# An antibody Fv against acylphosphatase

The starting design is an antibody Fv that meets its target, an acylphosphatase from Pseudomonadota, with CDR loops from both the heavy chain (HC) and the light chain (LC).

Starting design: VH: EVQLVQSGAEVKKPGASVKVSCKASGYTFTSYAMHWVRQAPGQGLEWIGGIDPKYGTTKYRQKFQGRVTMTADTSTSTVYMELSSLRSEDTAVYYCARLAEYDDPDNPIPQLAVWGQGTLVTVSS VL: DVQVTQSPSSLSASVGDRVTITCRSSQSLEDVDVFFSFSWYLHKPGKAPQLLIYEISNRFSGVPDRFSGSGSGTDFTLTISSLQPEDFATYYCMQDSYTQYTFGQGTKVEIK

Target: MAAGAPCGYFHEMLLHLRIYGRVQGVGFRHYLTRAARQLGLYGWVRNRSDGSVEAVACGSEEAVQQLLAWSQRGPSAAFVERVESQPWEGETPKADFVQRSTI

Structure prediction before any mutation:
């Protein structure tokens, strides 16, 4: 129930997303960051050189699931083809939700 | 500079179809989606839908679903909007519109800032 | 479906007047399940719409600083601080929701 609980506490979900489609140049990172912050999630989002958007989100299961649902639609300007998700096993996000550089 | 040039005015009878073109220049055509907005006489603006010309993926406002088809021809940098089963209420000026050029340092928010000149479609009984 | 109600539908004003136009959304900006943005357009007969304000309060490139936007919750406002002769036009707000763009009904600003 506590949306936005810091990552690393009990009952948290840590999810890796890869978002494909017309998803760059459409404000995806901006709006995803706003949505994640409103949901109290920690993590990050970035563009990938293959044209996809990549994100990691951590927080309550409910909040992470809402971000995943949002990512299936994307902002109005986006045309999302598919979203791949899996547990994240890399570095745990510490605070806030931020944008990272394109790789 | 970016330009969107639309086909000329059309007069159609109820029940017919109309296909409006929007030729893009001054940018990489497949890098931006194209949207369509109309304005009926004495009415406000109404979004119809959009197309991603790279993949051909479309989004349509629910009220137009089943009557509108958007396509893109990358060889001519042209988007088409076809509206079928025309009614007098479909009389309007139809605009194509594209998002503003993207400036990555700000991660700029997309907005419909580049518009074609409009195409008057008249549906007369 | 998202509903956006714009007021007034028309107004008469003189050059130099301060003009305020409002839009009300059926959805609140503060709802965690609802995410959207607001923009404002100017439209003159025979011309394409022109973007003035995006993301509630940001002026688009080349838009004079007499135009400003604000809002929160369900209420959003365009203000013209000192009306100029070229500002007589119809103004539209537009809500960018997750699934579609929705325009307000428009406000015609006429010379008194």
């Amino acid at each position: 129930m506590a949306a936005g609980a810091p990552c690393g506490y009990f009952h948290e979900m840590l999810l890796h997303l890869r978002i494909y489609g017309r998803v760059q140049g459409v404000g995806f990172r901006h709006y995803l960051t706003r949505a994640a912050r409103q949901l109290g999630l920690y993590g990050w989002v970035r563009n990938r050189s293959d044209g996809s958007v990549e994100a990691v989100a951590c927080g309550s299961e409910e909040a992470v699931q809402q971000l995943l649902a949002w990512s299936q639609r994307g902002p109005s300007a986006a045309f999302v083809e598919r979203v791949e998700s899996q547990p994240w096993e890399g570095e745990t996000p510490k605070a806030d939700f931020v944008q990272r550089s394109t790789i | 500079e970016v330009q969107l040039v639309q086909s000329g005015a059309e007069v159609k009878k109820p029940g017919a179809s109309v296909k409006v073109s929007c030729k893009a220049s001054g940018y990489t055509f497949t890098s931006y989606a194209m949207h369509w907005v109309r304005q009926a006489p004495g009415q406000g603006l109404e979004w119809i839908g959009g197309i991603d010309p790279k993949y051909g993926t479309t989004k349509y406002r629910q009220k137009f679903q089943g009557r509108v088809t958007m396509t893109a021809d990358t060889s001519t940098s042209t988007v088409y909007m076809e509206l079928s089963s025309l009614r007098s209420e479909d009389t309007a000026v139809y605009y194509c519109a594209r998002l503003a050029e993207y400036d990555d340092p700000d991660n700029p928010i997309p907005q419909l800032a580049v518009w074609g000149q409009g195409t008057l479609v008249t549906v007369s009984s | 479906d998202v509903q956006v109600t714009q007021s007034p539908s028309s107004l008469s004003a003189s050059v130099g007047d301060r003009v305020t136009i409002t839009c009300r959304s059926s959805q609140s900006l503060e709802d965690v399940d609802v995410f959207f943005s607001f923009s404002w357009y100017l439209h003159k007969p025979g011309k394409a719409p022109q973007l003035l304000i995006y993301e509630i309060s940001n002026r688009f490139s080349g838009v004079p600083d007499r135009f400003s936007g604000s809002g929160s919750g369900t209420d959003f406002t365009l203000t013209i601080s000192s009306l100029q002769p070229e500002d007589f036009a119809t103004y539209y707000c537009m809500q960018d929701s997750y699934t579609q763009y929705t325009f307000g009904q428009g406000t015609k600003v006429e010379i008194k």

Binder residues carry an HC or LC prefix, and unprefixed residues belong to the target. Numbering runs sequentially along each chain and follows no antibody scheme.

HC Ala33, HC Asp52, HC Thr57 and HC Lys59 gather around the target's Phe79, and HC Asp52 also forms a salt bridge with Arg22. CDR-H3 lies along the stretch from Val26 to Tyr31, CDR-L1 and CDR-L2 meet Arg34, and CDR-L3 hydrogen-bonds to Trp70 and Ser76. All structures and outcomes here are computed rather than measured, so every effect on binding is a prediction.

## LC Phe36Pro

LC Phe36Pro leaves the prediction about where it was, and the starting design remains the incumbent, the best design so far. In CDR-L1, proline rests against Arg34, which the phenylalanine only grazes. HC Pro105 gains contact with Arg29 while LC Tyr98 stops packing against Trp70, so gains and losses may cancel.

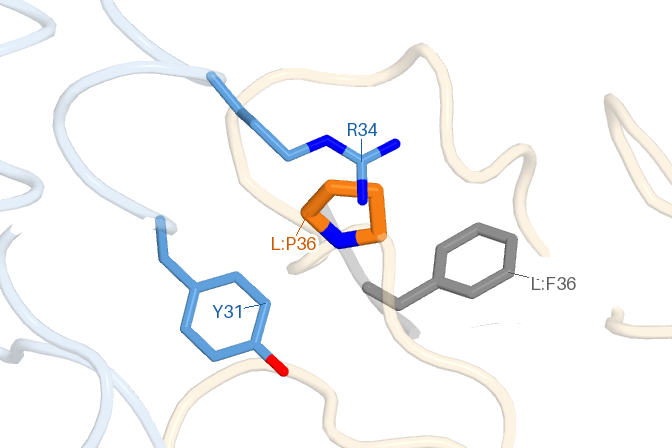
LC Phe36Pro is shown with the old side chain in gray, the new one in orange, and target Tyr31 and Arg34 in blue. Throughout, dashed lines are the polar contacts of just the one model drawn; the text counts only contacts that most of the models share.

## HC Ala33Leu, HC Leu99Lys, LC Ser97Thr and LC Tyr98Thr

Together, HC Ala33Leu, HC Leu99Lys, LC Ser97Thr and LC Tyr98Thr are expected to hurt. The original residues contact Phe79, Ala77, Ser76 and Trp70, respectively, and the variant cannot be placed reliably on the target. Crowding at Phe79 or a charge beside nonpolar Ala77 could be responsible, but no replacement is tested alone.

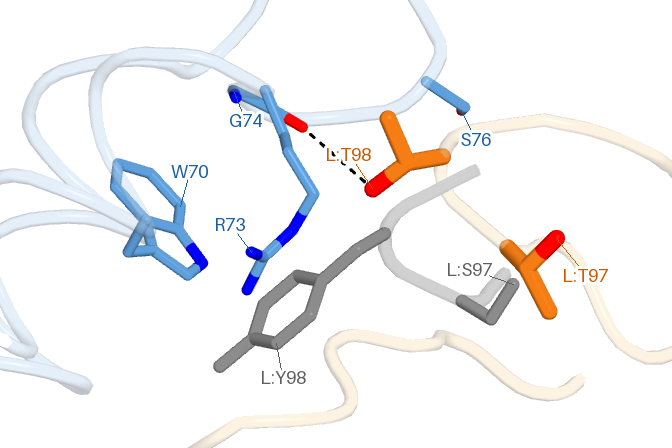
LC Tyr98Thr and LC Ser97Thr appear with target Trp70, Arg73, Gly74 and Ser76.

## LC Tyr101Leu

LC Tyr101Leu is disfavored by the calculation. The CDR-L3 tyrosine lies against Ser76, and with leucine no dependable binding arrangement emerges. A shorter, purely nonpolar side chain seems a poor substitute beside this loop.

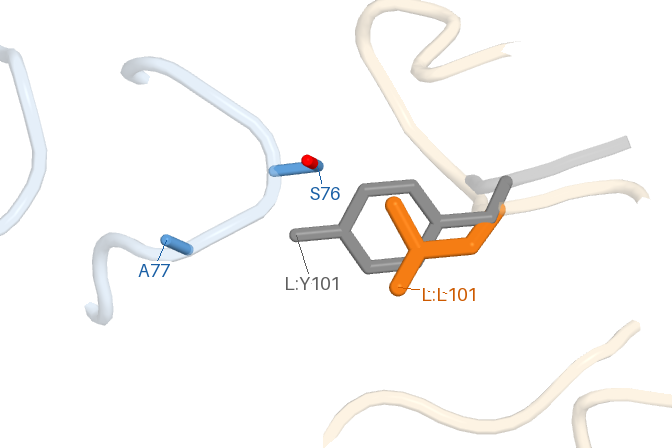
LC Tyr101Leu is drawn with target Ser76 and Ala77.

## LC Gln100Glu

LC Gln100Glu comes out ahead in the prediction and becomes the incumbent. Both residues only brush Ser76, so direct contact does not explain the gain. Elsewhere, HC Asp103 forms a salt bridge with Arg29, HC Pro108 meets His30, and LC Val34 takes over from LC Tyr98 in packing against Trp70. The added charge in CDR-L3 may act indirectly.

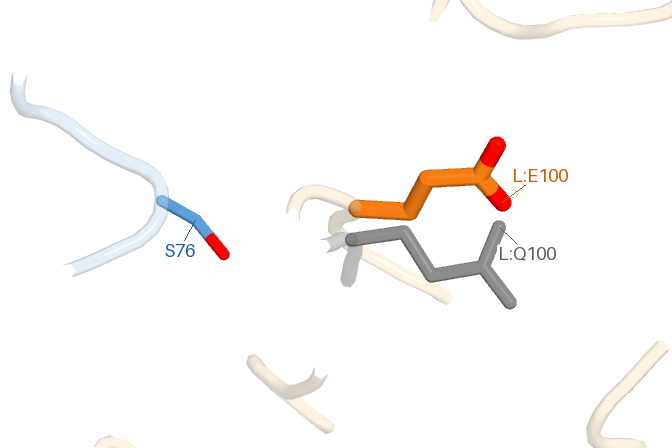
LC Gln100Glu is shown beside target Ser76.

## LC Thr99Ser

On the new incumbent, LC Thr99Ser makes no clear predicted difference and is not kept. The CDR-L3 threonine leans on Arg73 and hydrogen-bonds through its backbone to Ser76, whereas serine only skims Gly74, Pro75 and Ser76. The binder shifts and loses the HC Asp103 salt bridge, perhaps offset by LC Phe35 reaching Ala35.

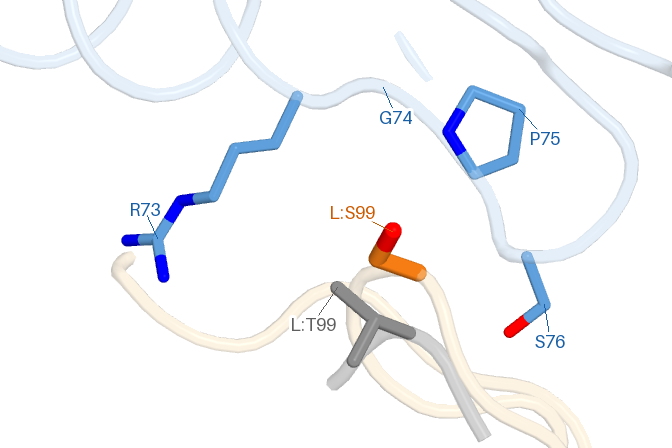
LC Thr99Ser appears with target Arg73, Gly74, Pro75 and Ser76.

## LC Phe36Asn

The calculation disfavors LC Phe36Asn. In this incumbent the phenylalanine's backbone hydrogen-bonds to Arg34, while asparagine keeps only a glancing contact. The binder moves, giving up CDR-H3 contacts with Ala77, Arg29 and His30. Since asparagine has the same backbone groups, the side chain probably matters through how the loop sits.

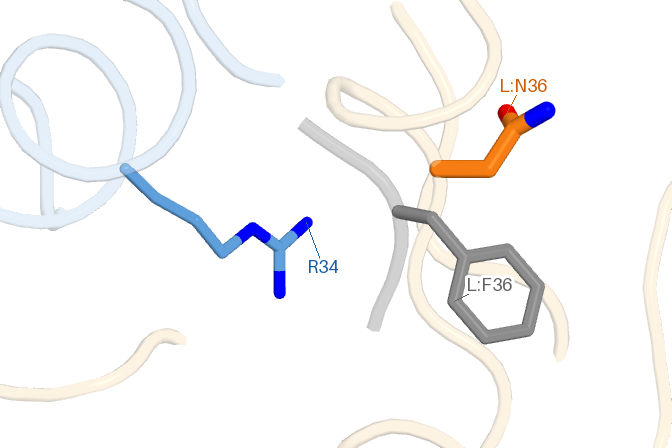
LC Phe36Asn is drawn beside target Arg34.

## LC Tyr101Phe

LC Tyr101Phe is expected to hurt badly. It removes only the hydroxyl from the ring beside Ser76, yet the modeled complex becomes unreliable. Leucine also lacks that group, which suggests that the hydroxyl matters, although the contacts show no hydrogen bond from it to the target.

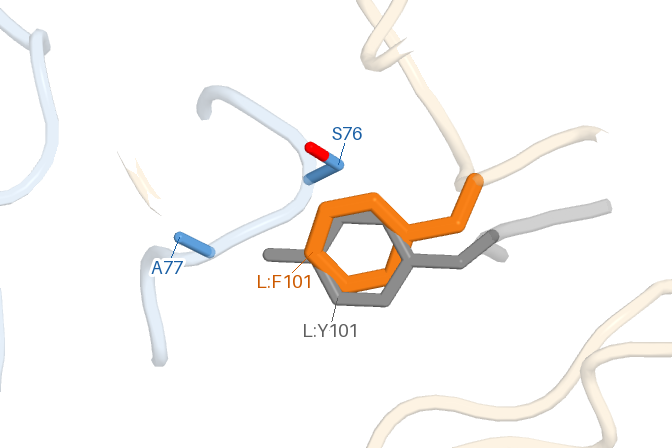
LC Tyr101Phe is shown with target Ser76 and Ala77.

## HC Pro108Asp

HC Pro108Asp comes out level in the prediction, so the incumbent stays. The CDR-H3 proline rests on His30, while aspartate, in a shifted complex, hardly reaches Gly27. The salt bridge to Arg29 passes from HC Asp103 to HC Asp106, an exchange that may cushion the change.

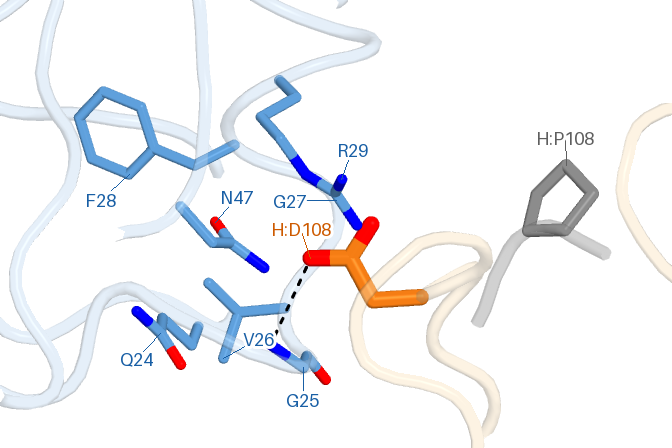
HC Pro108Asp is shown with target Gln24 through Arg29 and Asn47, with the old binder laid onto the new pose.

## HC Ile51Trp

HC Ile51Trp comes out behind in the prediction. The CDR-H2 isoleucine is at the fringe of Phe79, and tryptophan finds no lasting target contact. The binder shifts and loses CDR-H3 contacts with Arg29 and His30, though HC Ile109 picks up the latter. The bulky ring may disturb the antibody's own packing.

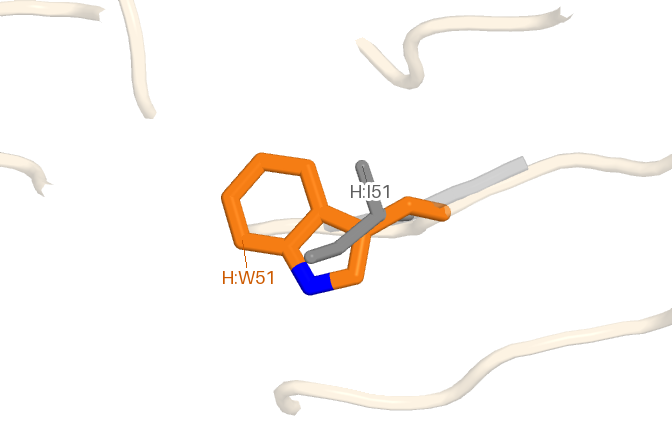
HC Ile51Trp is shown with the old binder laid onto the new pose and no target residue near enough to draw.

## HC Thr57Ile, HC Ala100Pro, HC Pro110Thr and LC Val32Ile

The combination of HC Thr57Ile, HC Ala100Pro, HC Pro110Thr and LC Val32Ile is strongly favored by the calculation, and all four are carried forward. Where HC Thr57 meets only Phe79, isoleucine extends along the target strand over Phe79, Val80 and Glu81, plausibly a good use of its larger nonpolar surface. HC Thr110 settles against Val26, whereas the proline has no persistent contact in the previous incumbent.

HC Pro100, like the alanine, has no steady contact but may stiffen CDR-H3. LC Val32Ile trades a faint touch on Trp70 for one on Gln38. Elsewhere, HC Tyr102 reaches Gly25 and HC Asp106 takes over the Arg29 salt bridge. The gain cannot be assigned to any single replacement.

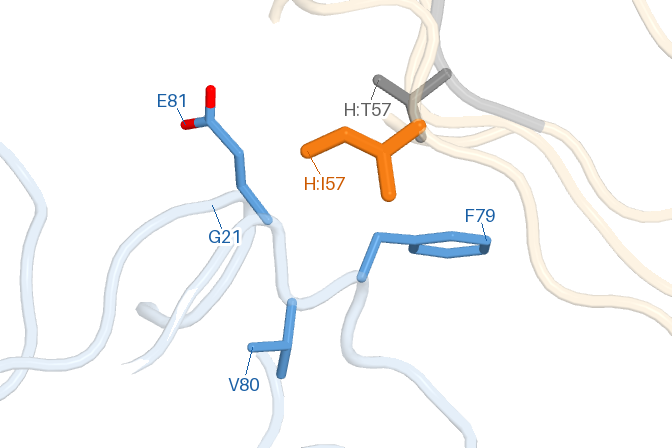
HC Thr57Ile appears with target Gly21, Phe79, Val80 and Glu81.

## HC Asp52Ser

HC Asp52Ser falls far behind the new incumbent in the prediction. Serine keeps the CDR-H2 contact with Phe79 but loses the aspartate's packing and salt bridge with Arg22. The binder shifts, and the backbone hydrogen bond from HC Thr30 to Arg22 goes too. HC Glu101 pairs with the arginine instead, apparently without making up the loss.

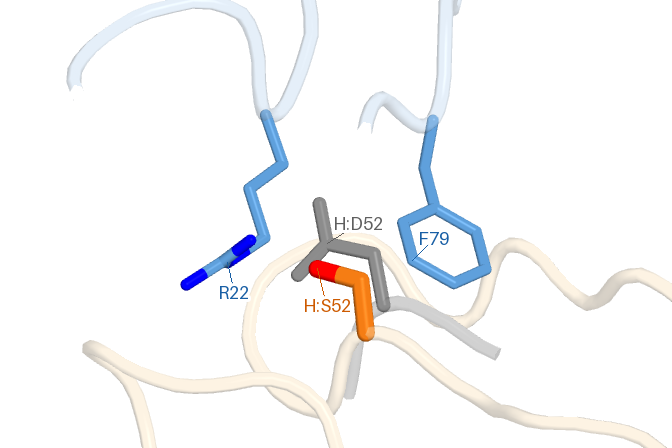
HC Asp52Ser is drawn with target Arg22 and Phe79.

## HC Gly50Tyr

The calculation strongly disfavors HC Gly50Tyr. The CDR-H2 glycine lies just within reach of Phe79. Tyrosine adds a hydrogen bond to the Ser76 backbone, but the binder moves, and HC Ala33, HC His35 and HC Asp52 all lose Phe79. Glycine probably leaves room that the target's ring needs.

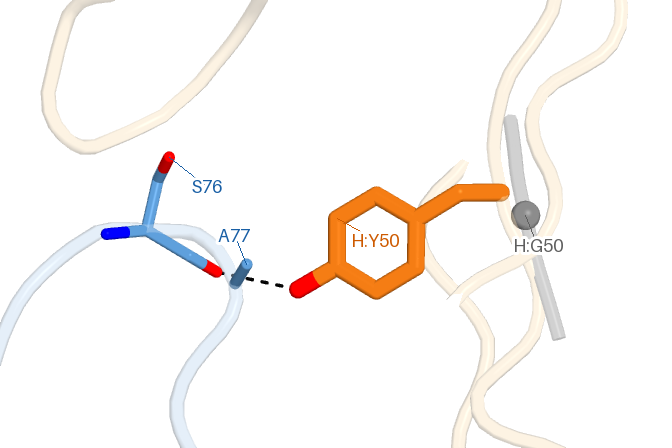
HC Gly50Tyr is shown with target Ser76 and Ala77, with the old binder laid onto the new pose.

## HC Gly50Leu

HC Gly50Leu is also expected to hurt greatly. Leucine gives up glycine's marginal contact without making a stable one, and the same residues part from Phe79. With aromatic and aliphatic side chains doing similar damage, bulk is the likely cause.

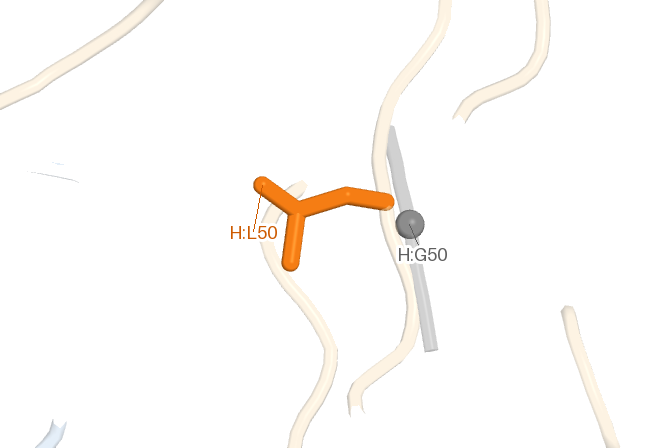
HC Gly50Leu is shown with the old binder laid onto the new pose and no target residue within drawing range.

## HC Asp52Asn

HC Asp52Asn comes out far behind in the prediction. Asparagine is close in shape to the aspartate that contacts Arg22 and Phe79, but it is neutral, and the variant has no trustworthy placement. Taken with the serine result, this points to a need for negative charge opposite Arg22.

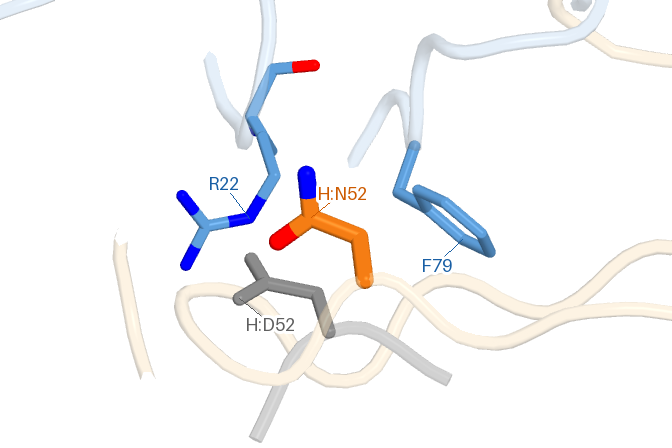
HC Asp52Asn appears with target Arg22 and Phe79, with the variant laid onto the earlier design's pose.

## LC Thr99Ser on the current incumbent

LC Thr99Ser is now expected to help, and it joins the incumbent. Serine retains the threonine's contact with Arg73 and adds a backbone-to-backbone hydrogen bond with Gly74, although hydrogen bonds from HC Lys59 to Pro75 and LC Asp96 to Ser76 disappear. Dropping the methyl group may let the backbones approach, but the earlier neutral result suggests that this depends on the surrounding loops.

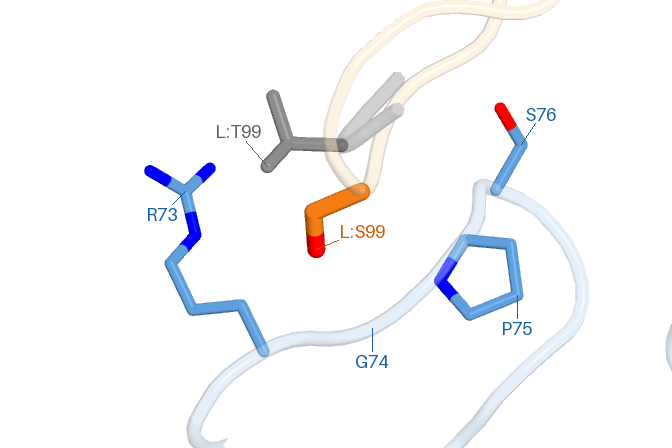
LC Thr99Ser is drawn beside target Arg73, Gly74, Pro75 and Ser76.

## HC Leu99Phe, HC Pro108Val, LC Glu30Asp and LC Ile32Ala

The variant with HC Leu99Phe, HC Pro108Val, LC Glu30Asp and LC Ile32Ala is heavily disfavored by the calculation. In the incumbent, HC Leu99 sits against Ala77, HC Pro108 against Gly25 and LC Ile32 against Leu39, while LC Glu30 has no regular target partner. The variant's position is uncertain. Reshaping several nonpolar contacts may spoil the fit, but the individual effects are unknown.

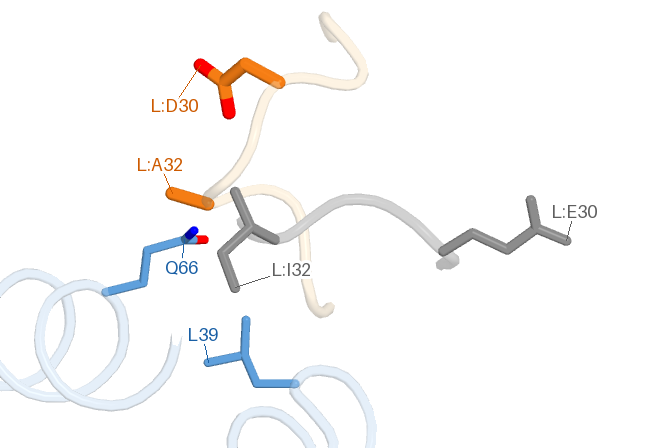
LC Ile32Ala and LC Glu30Asp are shown with target Leu39 and Gln66.

## HC Ile57Glu, HC Lys59Tyr, LC Ile32Val and LC Phe36Ile

Combining HC Ile57Glu, HC Lys59Tyr, LC Ile32Val and LC Phe36Ile is expected to hurt severely, and no convincing complex emerges. Glutamate could repel Glu81, and tyrosine may not reproduce the lysine's hydrogen bonds to the Ser76 and Ala78 backbones. The LC replacements alter residues touching Leu39, Tyr31 and Arg34. Any of these could contribute.

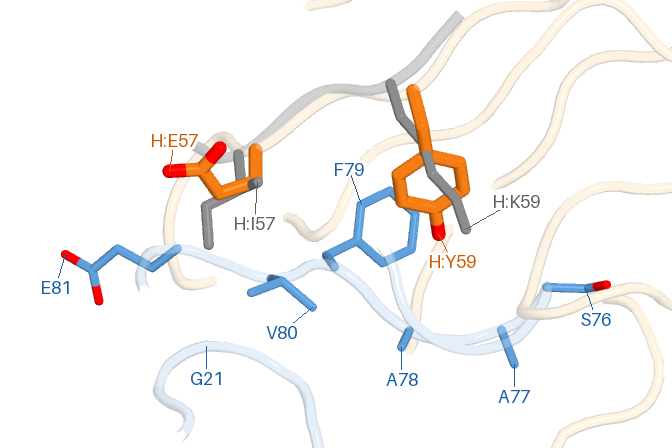
HC Ile57Glu and HC Lys59Tyr appear with target Gly21 and Ser76 through Glu81, with the variant laid onto the earlier design's pose.

## LC Phe36Asn on the current incumbent

This time LC Phe36Asn is roughly neutral in the calculation, and the incumbent stays. Phenylalanine rests on Tyr31 and makes a backbone hydrogen bond to Arg34, while asparagine merely grazes Arg34. LC Asp96 also loses its hydrogen bond to Tyr31. The contacts do not explain why these losses are tolerated.

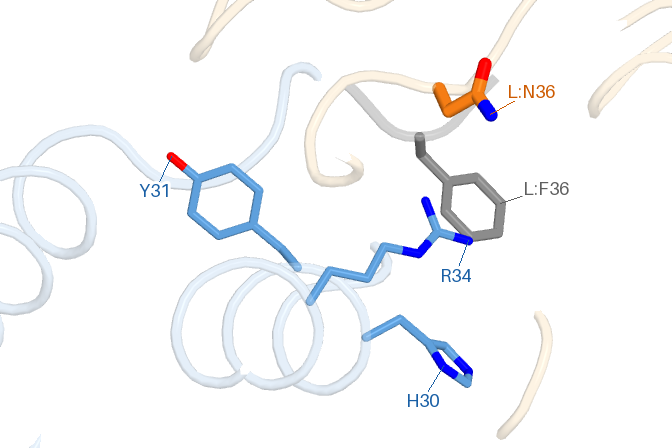
LC Phe36Asn is drawn with target His30, Tyr31 and Arg34.

## The final design

The best design overall carries HC Thr57Ile, HC Ala100Pro, HC Pro110Thr, LC Val32Ile, LC Thr99Ser and LC Gln100Glu. It comes out far ahead of the start in the prediction, with a confidently modeled interface.

Final design: VH: EVQLVQSGAEVKKPGASVKVSCKASGYTFTSYAMHWVRQAPGQGLEWIGGIDPKYGITKYRQKFQGRVTMTADTSTSTVYMELSSLRSEDTAVYYCARLPEYDDPDNPITQLAVWGQGTLVTVSS VL: DVQVTQSPSSLSASVGDRVTITCRSSQSLEDIDVFFSFSWYLHKPGKAPQLLIYEISNRFSGVPDRFSGSGSGTDFTLTISSLQPEDFATYYCMQDSYSEYTFGQGTKVEIK

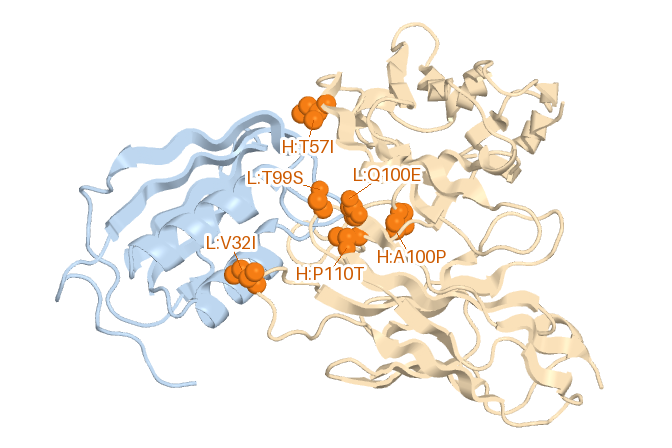
The whole final complex shows the target in pale blue, the binder in pale orange, and side chains that differ from the start as orange spheres.

## What this target wants from a binder

The predictions favor a pocket for Phe79 with a negative charge beside it for Arg22. That means aspartate at HC 52 and glycine at HC 50, with HC Ala33, HC His35 and HC Lys59 lining the pocket. Nonpolar HC Ile57 along the target strand and HC Thr110 against Val26 are favored as part of a set with HC Pro100 and LC Ile32. In the final model, acidic HC Asp106 partners Arg29.

Along the target's Arg73 to Ser76 stretch, the calculation prefers tyrosine with its hydroxyl at LC 101, glutamate at LC 100 and, in the later setting, a small serine at LC 99. LC 36 is more permissive, though its tolerance depends on the rest of the design.

The predictions argue against adding bulk at HC 50 or HC 51, neutralizing HC Asp52, or putting a purely nonpolar residue at LC 101. A new hydrogen bond or salt bridge elsewhere is not expected to make up for disturbing the contacts around Phe79 and Arg22.